# Reading the interface of a minibinder for Heme-binding protein 2-like

The starting design is a helical minibinder of 69 residues, set against Heme-binding protein 2-like from Aspidochirotida.

Target sequence, possibly a single domain: MGRQTAKMYDDDDLKGYGIFTVKHVFRGKECPRYTELNGHVKDLTNVTVRRVEAGVYATRTSTKCNLTDALIDSYLPLHYYFYGQEVRMNRTIPIMLFTTKMPAEHRCDYTHQLQFYLPLVNHTNYPDPTEESRVQVTAKQEECFVVYHWIGKITTQATYNNYFNLKTNLTDSDSFNLAYNENKFAHARYDPSCRPGARHEIWIPLDSCPGAAESSSSD

Starting binder: RFKKLKEYGIPESKFERAKKVRNKGMRVILAGEAKFTEEEQEFIDYLKKKFGVKTFEELFEKLPDAIDR

Structure prediction before any mutation:
Amino acid sequence: MGRQTAKMYDDDDLKGYGIFTVKHVFRGKECPRYTELNGHVKDLTNVTVRRVEAGVYATRTSTKCNLTDALIDSYLPLHYYFYGQEVRMNRTIPIMLFTTKMPAEHRCDYTHQLQFYLPLVNHTNYPDPTEESRVQVTAKQEECFVVYHWIGKITTQATYNNYFNLKTNLTDSDSFNLAYNENKFAHARYDPSCRPGARHEIWIPLDSCPGAAESSSSD
Amino acid sequence: RFKKLKEYGIPESKFERAKKVRNKGMRVILAGEAKFTEEEQEFIDYLKKKFGVKTFEELFEKLPDAIDR
């Protein structure tokens, strides 16, 4: 269901997902801003292409090899970075765990980086993280992703299945022809995983953003 | 440390139990793993009353700060 239907317009459009417009609030929390480019995935259910605006992110790369352990390892340091003693920043959603396949000689088959988006008001004046936290704050350029979403409970380990299924569906799609990073994806979490109505996403980085003029309808 | 636990009226004898609930709660909330035992759920219900919240998710939004700050 990648169409602009009722799911795109909650009881509060300021909280909606990015379907045709920049979305920046969902469930009362700020989100990264993006636009959607759905022409490339017309034949895929719950799949969209997003152009995410440049923004500032706090990240932490875990030393754990296991996806679940890495998520837990990095969560509190990032949480406390936002809730510092002198400066407090509003938490945003989704929290995103990026997983990257590593070369064969690497200690772990995958490395995992947890990412929190900084609220827009903090993009020009944010605290320095402590060295002990191993949190890094990074300004990221505009980046495009193909994104699959689903609703419902899931374990973090099971997100690998959704990632591999998405890749298979992209390969089989008649509409999708964009190059993407074969070695990296993110699991985005909007809600507690124990919640039956929890929203989850898989984001796969595209090699480049497709052109904004998918249609010349000047419409 | 434990400042908001004290502010919510939780005695020091329960601080380590609250920390254990926070730690296991991360696997439940974040990773969708693990389940609370009946004993843990009873303690969670006690904490929910002390924090004035209705759900564990609401409790989990406040509990880490209450333990570590």
């Amino acid at each position: 269901m990648g169409r602009q239907t009722a799911k795109m317009y909650d009881d509060d459009d300021l909280k909606g997902y990015g379907i045709f417009t920049v979305k920046h609030v969902f469930r009362g929390k700020e989100c990264p801003r993006y636009t959607e480019l759905n022409g490339h995935v017309k034949d895929l259910t719950n799949v969209t292409v997003r152009r995410v605006e440049a923004g500032v992110y706090a990240t932490r790369t875990s030393t754990k090899c296991n996806l679940t352990d890495a998520l837990i390892d990095s969560y509190l340091p990032l949480h406390y970075y936002f809730y510092g003693q002198e400066v407090r920043m509003n938490r945003t959603i989704p929290i995103m765990l990026f997983t990257t396949k590593m070369p064969a000689e690497h200690r772990c088959d995958y490395t995992h980086q947890l990412q929190f988006y900084l609220p827009l008001v903090n993009h020009t004046n944010y605290p320095d993280p402590t060295e002990e936290s191993r949190v890094q704050v990074t300004a990221k350029q505009e980046e495009c992703f193909v994104v699959y979403h689903w609703i419902g409970k899931i374990t973090t380990q099971a997100t690998y299945n959704n990632y591999f299924n998405l890749k298979t569906n992209l390969t089989d799609s008649d509409s999708f022809n964009l190059a993407y990073n074969e070695n990296k994806f993110a699991h985005a979490r909007y809600d507690p995983s124990c919640r039956p109505g929890a929203r989850h996403e898989i984001w796969i980085p595209l090699d480049s953003c497709p052109g904004a003029a998918e249609s010349s309808s000047s419409d | 440390r434990f400042k908001k636990l004290k502010e919510y009226g939780i005695p020091e004898s329960k601080f380590e139990r609250a920390k254990k609930v926070r730690n296991k709660g991360m696997r439940v909330i974040l990773a969708g793993e693990a389940k609370f035992t009946e004993e843990e759920q009873e303690f969670i219900d006690y904490l929910k009353k002390k924090f004035g919240v209705k759900t564990f998710e609401e409790l989990f939004e406040k509990l880490p700060d209450a333990i570590d700050r």

The binder's second helix lies against target Ile72, Tyr75 and Leu76 and reaches the loop containing target Pro192 and Ser193. Binder Glu33 meets target Thr68, while the fourth helix and tail sit by target His79, Tyr80 and Tyr83.

All structures and binding effects here are computed predictions, not measurements. Each step makes replacements in the incumbent, the best binder so far, and is compared with it.

## Step 1

Problem: Might the R27Y, I29L, P64L variant be expected to bind the target more poorly?

Solution: No; it should bind better, and it becomes the incumbent. Binder Arg27's salt bridge to target Asp69 gives way to a hydrogen bond from Tyr27, which keeps contact with target Ile72 and adds Thr68. Binder Leu64 rests on target His79, where proline touched Leu76, and binder Leu29 preserves the earlier contacts. Broader packing may help, but no replacement earns the credit alone.

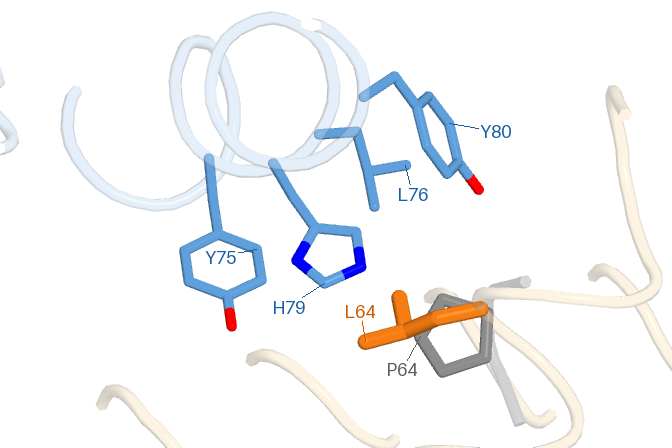
P64L near target Tyr75, Leu76, His79 and Tyr80, with the old side chain gray, the new one orange and target residues blue. Dashes in these pictures mark polar contacts in a single prediction; some don't hold up in repeat predictions, and the text doesn't count them.

## Step 2

Problem: Do Y27R, L29K, L30I and D65Y loosen the binder's predicted hold?

Solution: Yes, the predicted hold is greatly reduced, and the incumbent stays. No reliable pose emerges, so the new contacts are unknown. Lysine may be a poor substitute for binder Leu29 against nonpolar target Pro192.

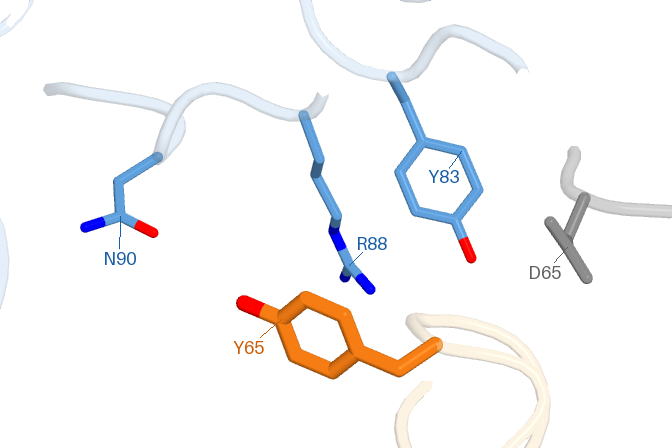
D65Y near target Tyr83, Arg88 and Asn90, with the variant overlaid on the earlier pose.

## Step 3

Problem: If Y27N, L29I, L30G and A31V were made, would predicted binding suffer?

Solution: Yes, severely, so none is kept. The model cannot place this variant confidently. Glycine removes the side chain that binder Leu30 lays against target Ile72 and Tyr75, one plausible cost.

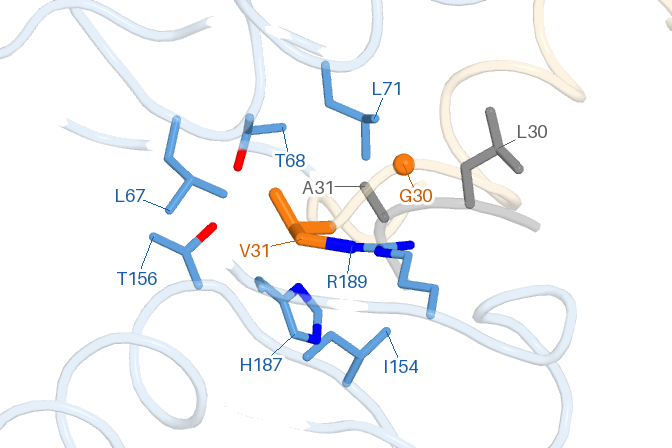
A31V and L30G near target Thr68, Leu71, Thr156 and Arg189.

## Step 4

Problem: Might the R22A, Y27W, A31L, R69K variant be expected to bind more poorly?

Solution: Yes, much poorer binding is expected, and the incumbent stands. Binder Ala22 loses arginine's hydrogen bond to target Tyr80, and binder Trp27 keeps only target Ile72. Binder Leu31 gains packing but forfeits alanine's backbone bonding to target Thr156, while binder Glu33 leaves target Thr68. Bulk at position 31 may crowd this corner.

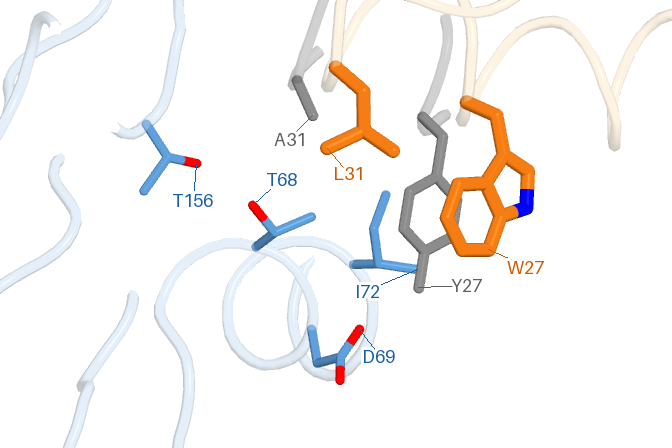
A31L and Y27W near target Thr68, Asp69, Ile72 and Thr156.

## Step 5

Problem: Do K19L, V28I, D65N and R69P weaken the predicted hold?

Solution: No, it becomes firmer in the model, and all four enter the incumbent. Binder Ile28 packs against target Cys194, which the smaller valine only grazed. Binder Asn65 adds a hydrogen bond to target His79, Pro69 keeps arginine's contact with target Tyr80, and position 19 stays off the interface. These gains may outweigh losses such as binder Tyr27's bond to target Asp69.

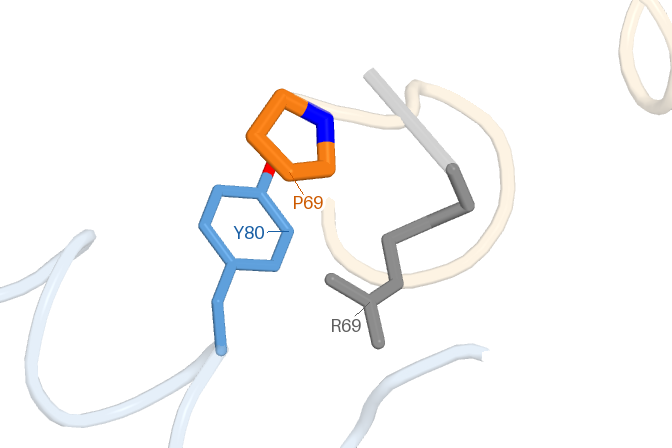
R69P beside target Tyr80, with the old binder overlaid on the new pose.

## Step 6

Problem: If R17K, A34G and A66S were made, would predicted binding suffer?

Solution: No, predicted binding would improve, and this variant becomes the incumbent. None of these binder positions touches the target steadily before or after, so the contacts do not explain the gain.

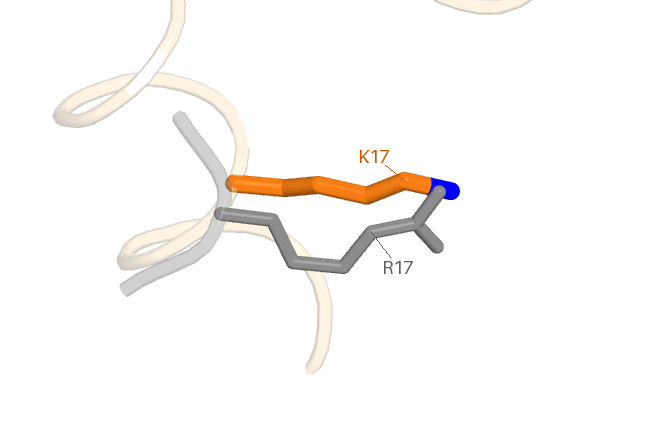
R17K, with no target residue near enough to draw.

## Step 7

Problem: Might the R22P, I28M, E57D variant be expected to bind more poorly?

Solution: Yes, far poorer binding is expected, so it is set aside. Binder Pro22 gives up arginine's contacts with target Leu76 and Tyr80 and may distort the second helix. Binder Met28 only brushes target Cys194. The shorter binder Asp57 retains the salt bridge to target Arg195 but no longer packs against it.

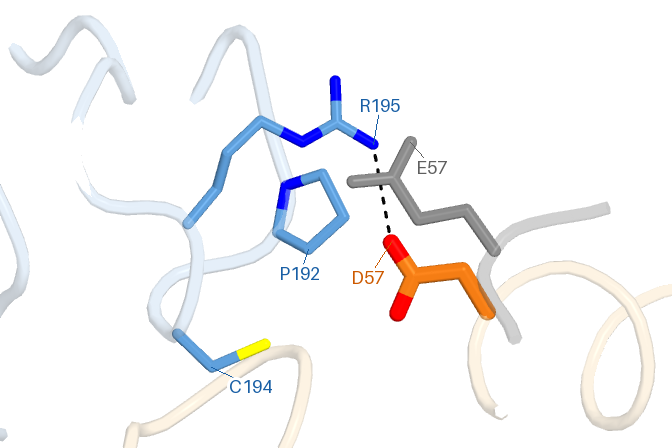
E57D near target Pro192, Cys194 and Arg195.

## Step 8

Problem: Do R22F, Y27M and I28M reduce the predicted hold?

Solution: Yes, the predicted hold drops sharply, and the incumbent remains. Binder Phe22 still covers target Leu76, but its ring cannot replace arginine's hydrogen bond to target Tyr80. Binder Met27 loses target Thr68, and Met28 again scarcely reaches target Cys194. Nonpolar character alone seems insufficient here.

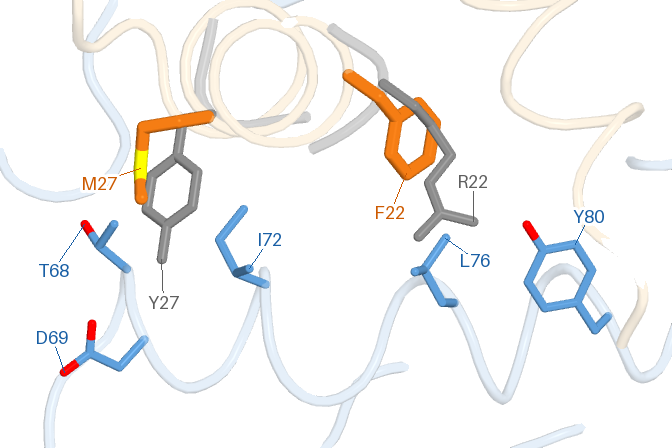
Y27M and R22F near target Thr68, Ile72, Leu76 and Tyr80.

## Step 9

Problem: If G32K, E57M, L64R and I67F were made, would predicted binding suffer?

Solution: Yes, heavily; nothing carries forward. Without a dependable pose, any explanation is tentative. Methionine lacks the charge that pairs binder Glu57 with target Arg195, and arginine puts a charge where binder Leu64 meets the rings of target Tyr75 and His79.

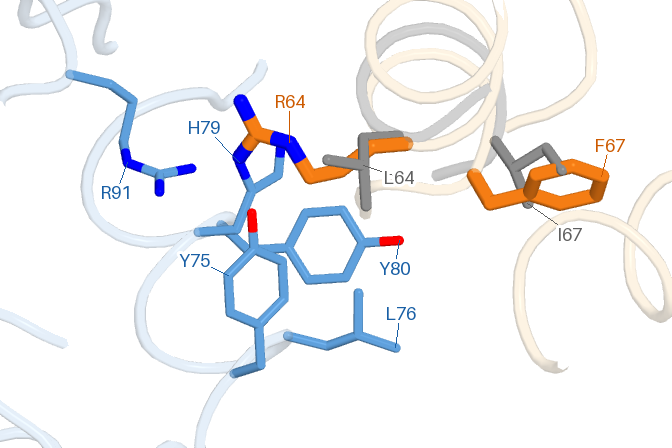
L64R and I67F near target Tyr75, His79 and Tyr80, with the variant overlaid on the earlier pose.

## Step 10

Problem: Might the R22L, Y27R, P69R variant be expected to bind more poorly?

Solution: Yes, it should bind far more poorly, and the incumbent holds. Binder Arg27 regains its salt bridge to target Asp69 but loses Thr68, while binder Arg69 still touches target Tyr80. Binder Leu22 makes no lasting contact. The restored charge pair apparently cannot offset the losses.

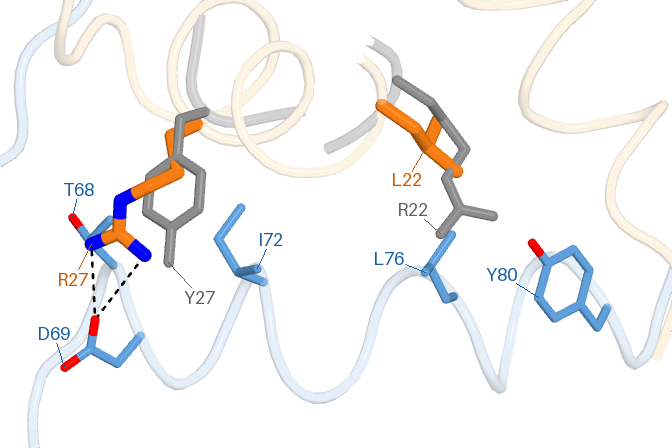
Y27R and R22L near target Thr68, Asp69, Ile72, Leu76 and Tyr80.

## Step 11

Problem: Do Y27V, L64S and I67L loosen the predicted hold?

Solution: Yes, the modeled hold is much weaker, so these are dropped. Binder Val27 reaches target Ile72 but not Thr68. Small, polar binder Ser64 trades packing on target Tyr75 and His79 for a backbone bond to Tyr80, and binder Leu67 keeps isoleucine's backbone bond. Lost side-chain coverage is a likely cost.

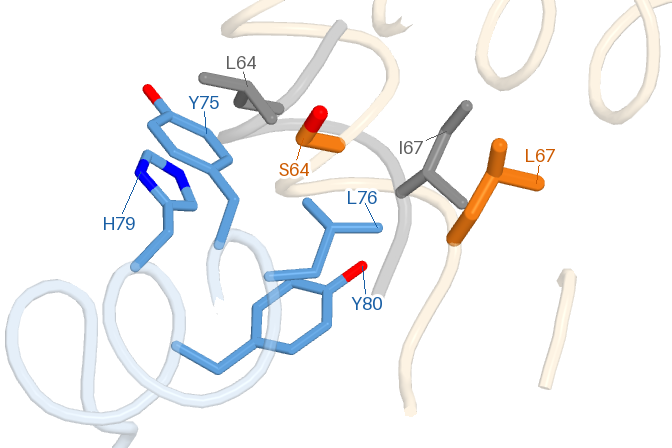
L64S and I67L near target Tyr75, Leu76, His79 and Tyr80.

## Step 12

Problem: If L29V, E33L, F60S and E61Q were made, would predicted binding suffer?

Solution: Yes, greatly, leaving the incumbent in place. The pose is too uncertain to read. Leucine cannot supply binder Glu33's hydrogen bond to target Thr68, and replacing Phe60, which hardly meets the target, might unsettle the binder's own core.

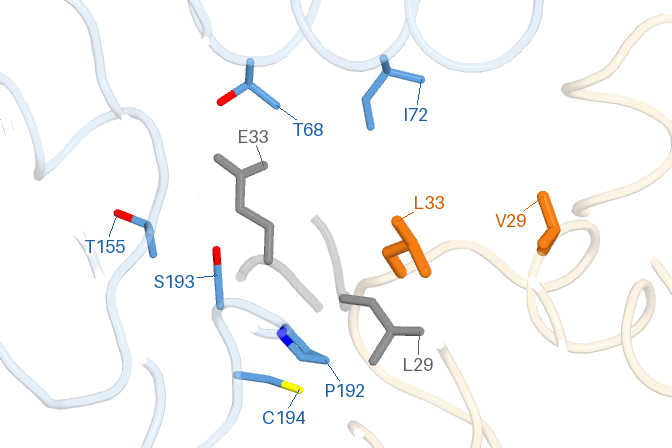
E33L and L29V near target Thr68, Thr155 and Pro192, with the variant overlaid on the earlier pose.

## Step 13

Problem: Might the K4N, Y27V, L64V, D68K variant be expected to bind more poorly?

Solution: Yes, poorer binding is expected, and it is not adopted. Binder Asn4 removes a positive charge near target Arg88, Lys68 remains peripheral, and Val27 again misses target Thr68. Binder Val64 packs against target Leu76, His79 and Tyr80. That may explain a milder decline than with serine in step 11, though other replacements also differ.

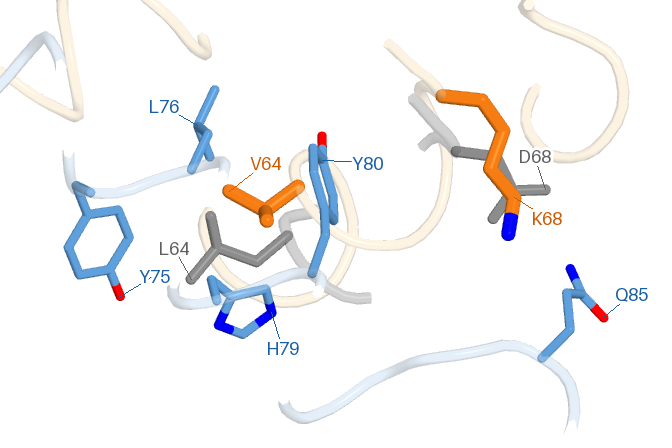
L64V and D68K near target Leu76, His79, Tyr80 and Gln85.

## Step 14

Problem: Do E57Y, L64S, D68V and P69W reduce the predicted hold?

Solution: Yes, the predicted hold is greatly reduced, and the incumbent stays. Uncharged binder Tyr57 keeps target Pro192 but loses the Arg195 salt bridge, and binder Ser64 again surrenders leucine's packing. Binder Trp69 adds contact with target Pro77, apparently too little to compensate.

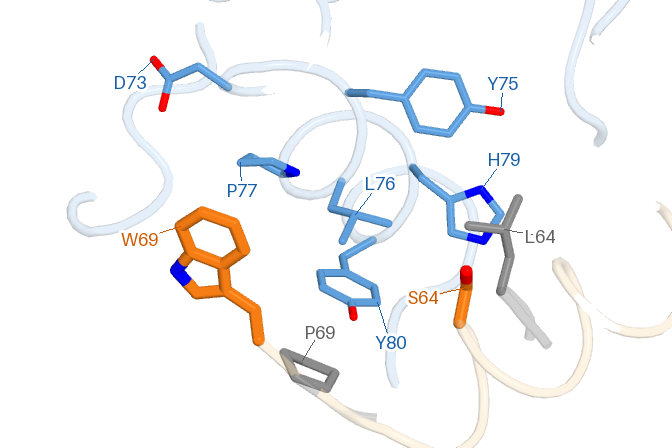
L64S and P69W near target Tyr75, Pro77, His79 and Tyr80.

## Step 15

Problem: If L29Y, A31G and P69E were made, would predicted binding suffer?

Solution: Yes, badly, so none is retained. Binder Tyr29 loses leucine's packing on target Pro192 and backbone bond to Ser193, suggesting that the ring fits this loop poorly. Binder Gly31 preserves the backbone bond to target Thr156, but binder Glu69 leaves target Tyr80.

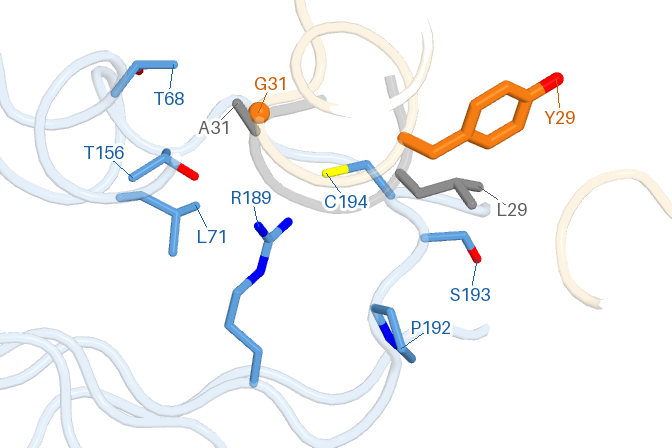
A31G and L29Y near target Thr156, Pro192, Ser193 and Cys194.

## Step 16

Problem: Might the R22M, M26Q, L29G variant be expected to bind more poorly?

Solution: Yes, much weaker binding is expected, and it is discarded. Polar binder Gln26 only skims target Ile72 and Leu76, where methionine packed. Binder Gly29 has no side chain for target Pro192, and binder Met22 lacks the bond to target Tyr80. The binder shifts, perhaps because its second helix has lost nonpolar support.

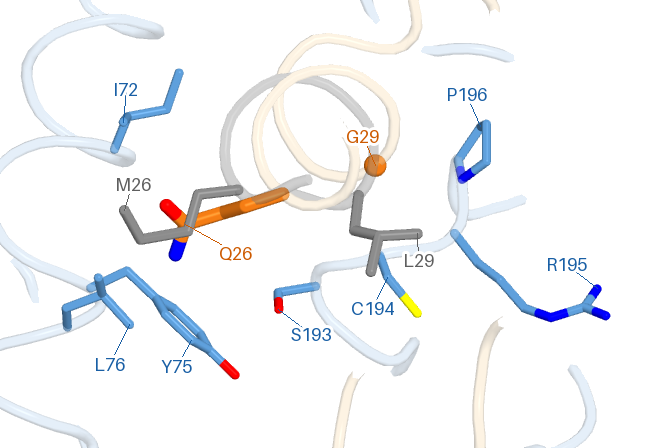
L29G and M26Q near target Ile72, Tyr75, Leu76 and Ser193.

## Step 17

Problem: Do R22M, A31L and G32Y weaken the predicted hold?

Solution: Yes, the modeled hold falls steeply, and the incumbent remains. Binder Tyr32 adds packing on target Lys153, Ser193 and Cys194, but binder Met22 only grazes target Tyr80. As in step 4, binder Leu31 loses the bond to target Thr156 and binder Glu33 leaves target Thr68, again suggesting crowding.

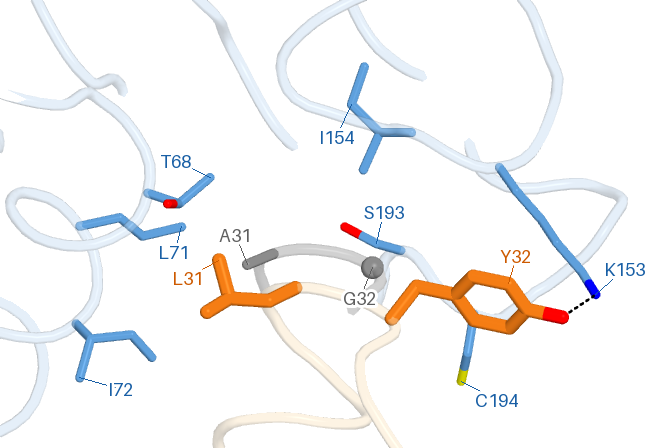
G32Y and A31L near target Thr68, Ile72, Lys153, Ser193 and Cys194.

## Step 18

Problem: If L29M, E33P, I67F and P69K were made, would predicted binding suffer?

Solution: Yes, severely, so these are not kept. Binder Met29 preserves leucine's contacts, which suggests the cost lies elsewhere. Binder Pro33 loses glutamate's contacts with target Thr68 and Thr155, while binder Phe67 and Lys69 largely release target Tyr80.

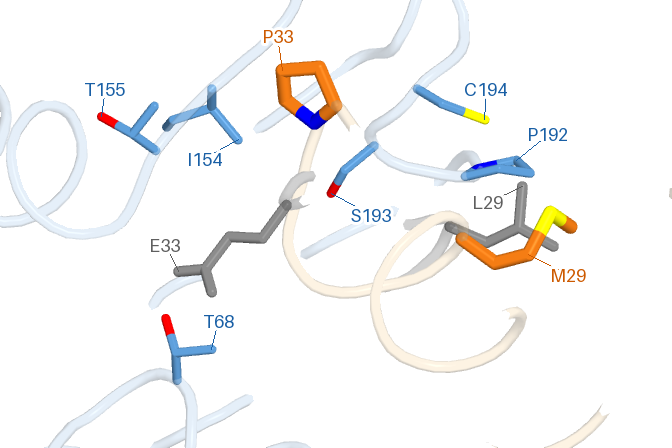
L29M and E33P near target Thr68, Thr155, Pro192 and Ser193.

## What this target wants from a binder

The best design is the step 6 incumbent, with a confidently modeled interface and far better predicted binding than the start. It carries R17K, K19L, R27Y, V28I, I29L, A34G, P64L, D65N, A66S and R69P.

Final binder: RFKKLKEYGIPESKFEKALKVRNKGMYILLAGEGKFTEEEQEFIDYLKKKFGVKTFEELFEKLLNSIDP

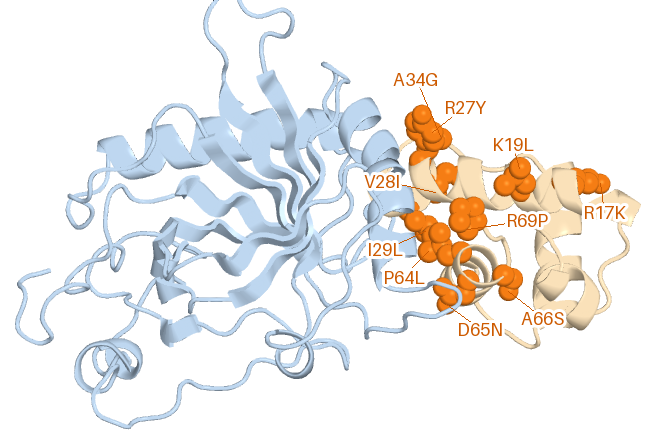
The final complex, with the target pale blue, the binder pale orange and side chains that differ from the start as orange spheres.

Because replacements came in groups, preferences at single positions are inferences. The predictions favor a largely nonpolar face on the binder's second helix: Met26 and Leu30 over target Ile72, Tyr75 and Leu76, Tyr27 spanning target Thr68 and Ile72, and aliphatic Ile28 and Leu29 against target Cys194 and Pro192. They also favor small residues at binder positions 31 and 32, with backbone bonds from 29 to 31 reaching target Ser193, Arg189 and Thr156.

Around that face, they favor long polar side chains: binder Arg22 for target Tyr80, Glu33 for target Thr68 and Glu57 for target Arg195. Near the tail, they favor aliphatic binder Leu64 against target Tyr75 and His79, hydrogen-bonding Asn65 beside His79, and Pro69 against target Tyr80.

The predictions argue against stripping the polar groups from binder positions 22, 33 and 57, placing glycine or polar residues on the nonpolar face or at 64, and adding bulk at 31. In these models, a new contact seldom makes up for losing an established one.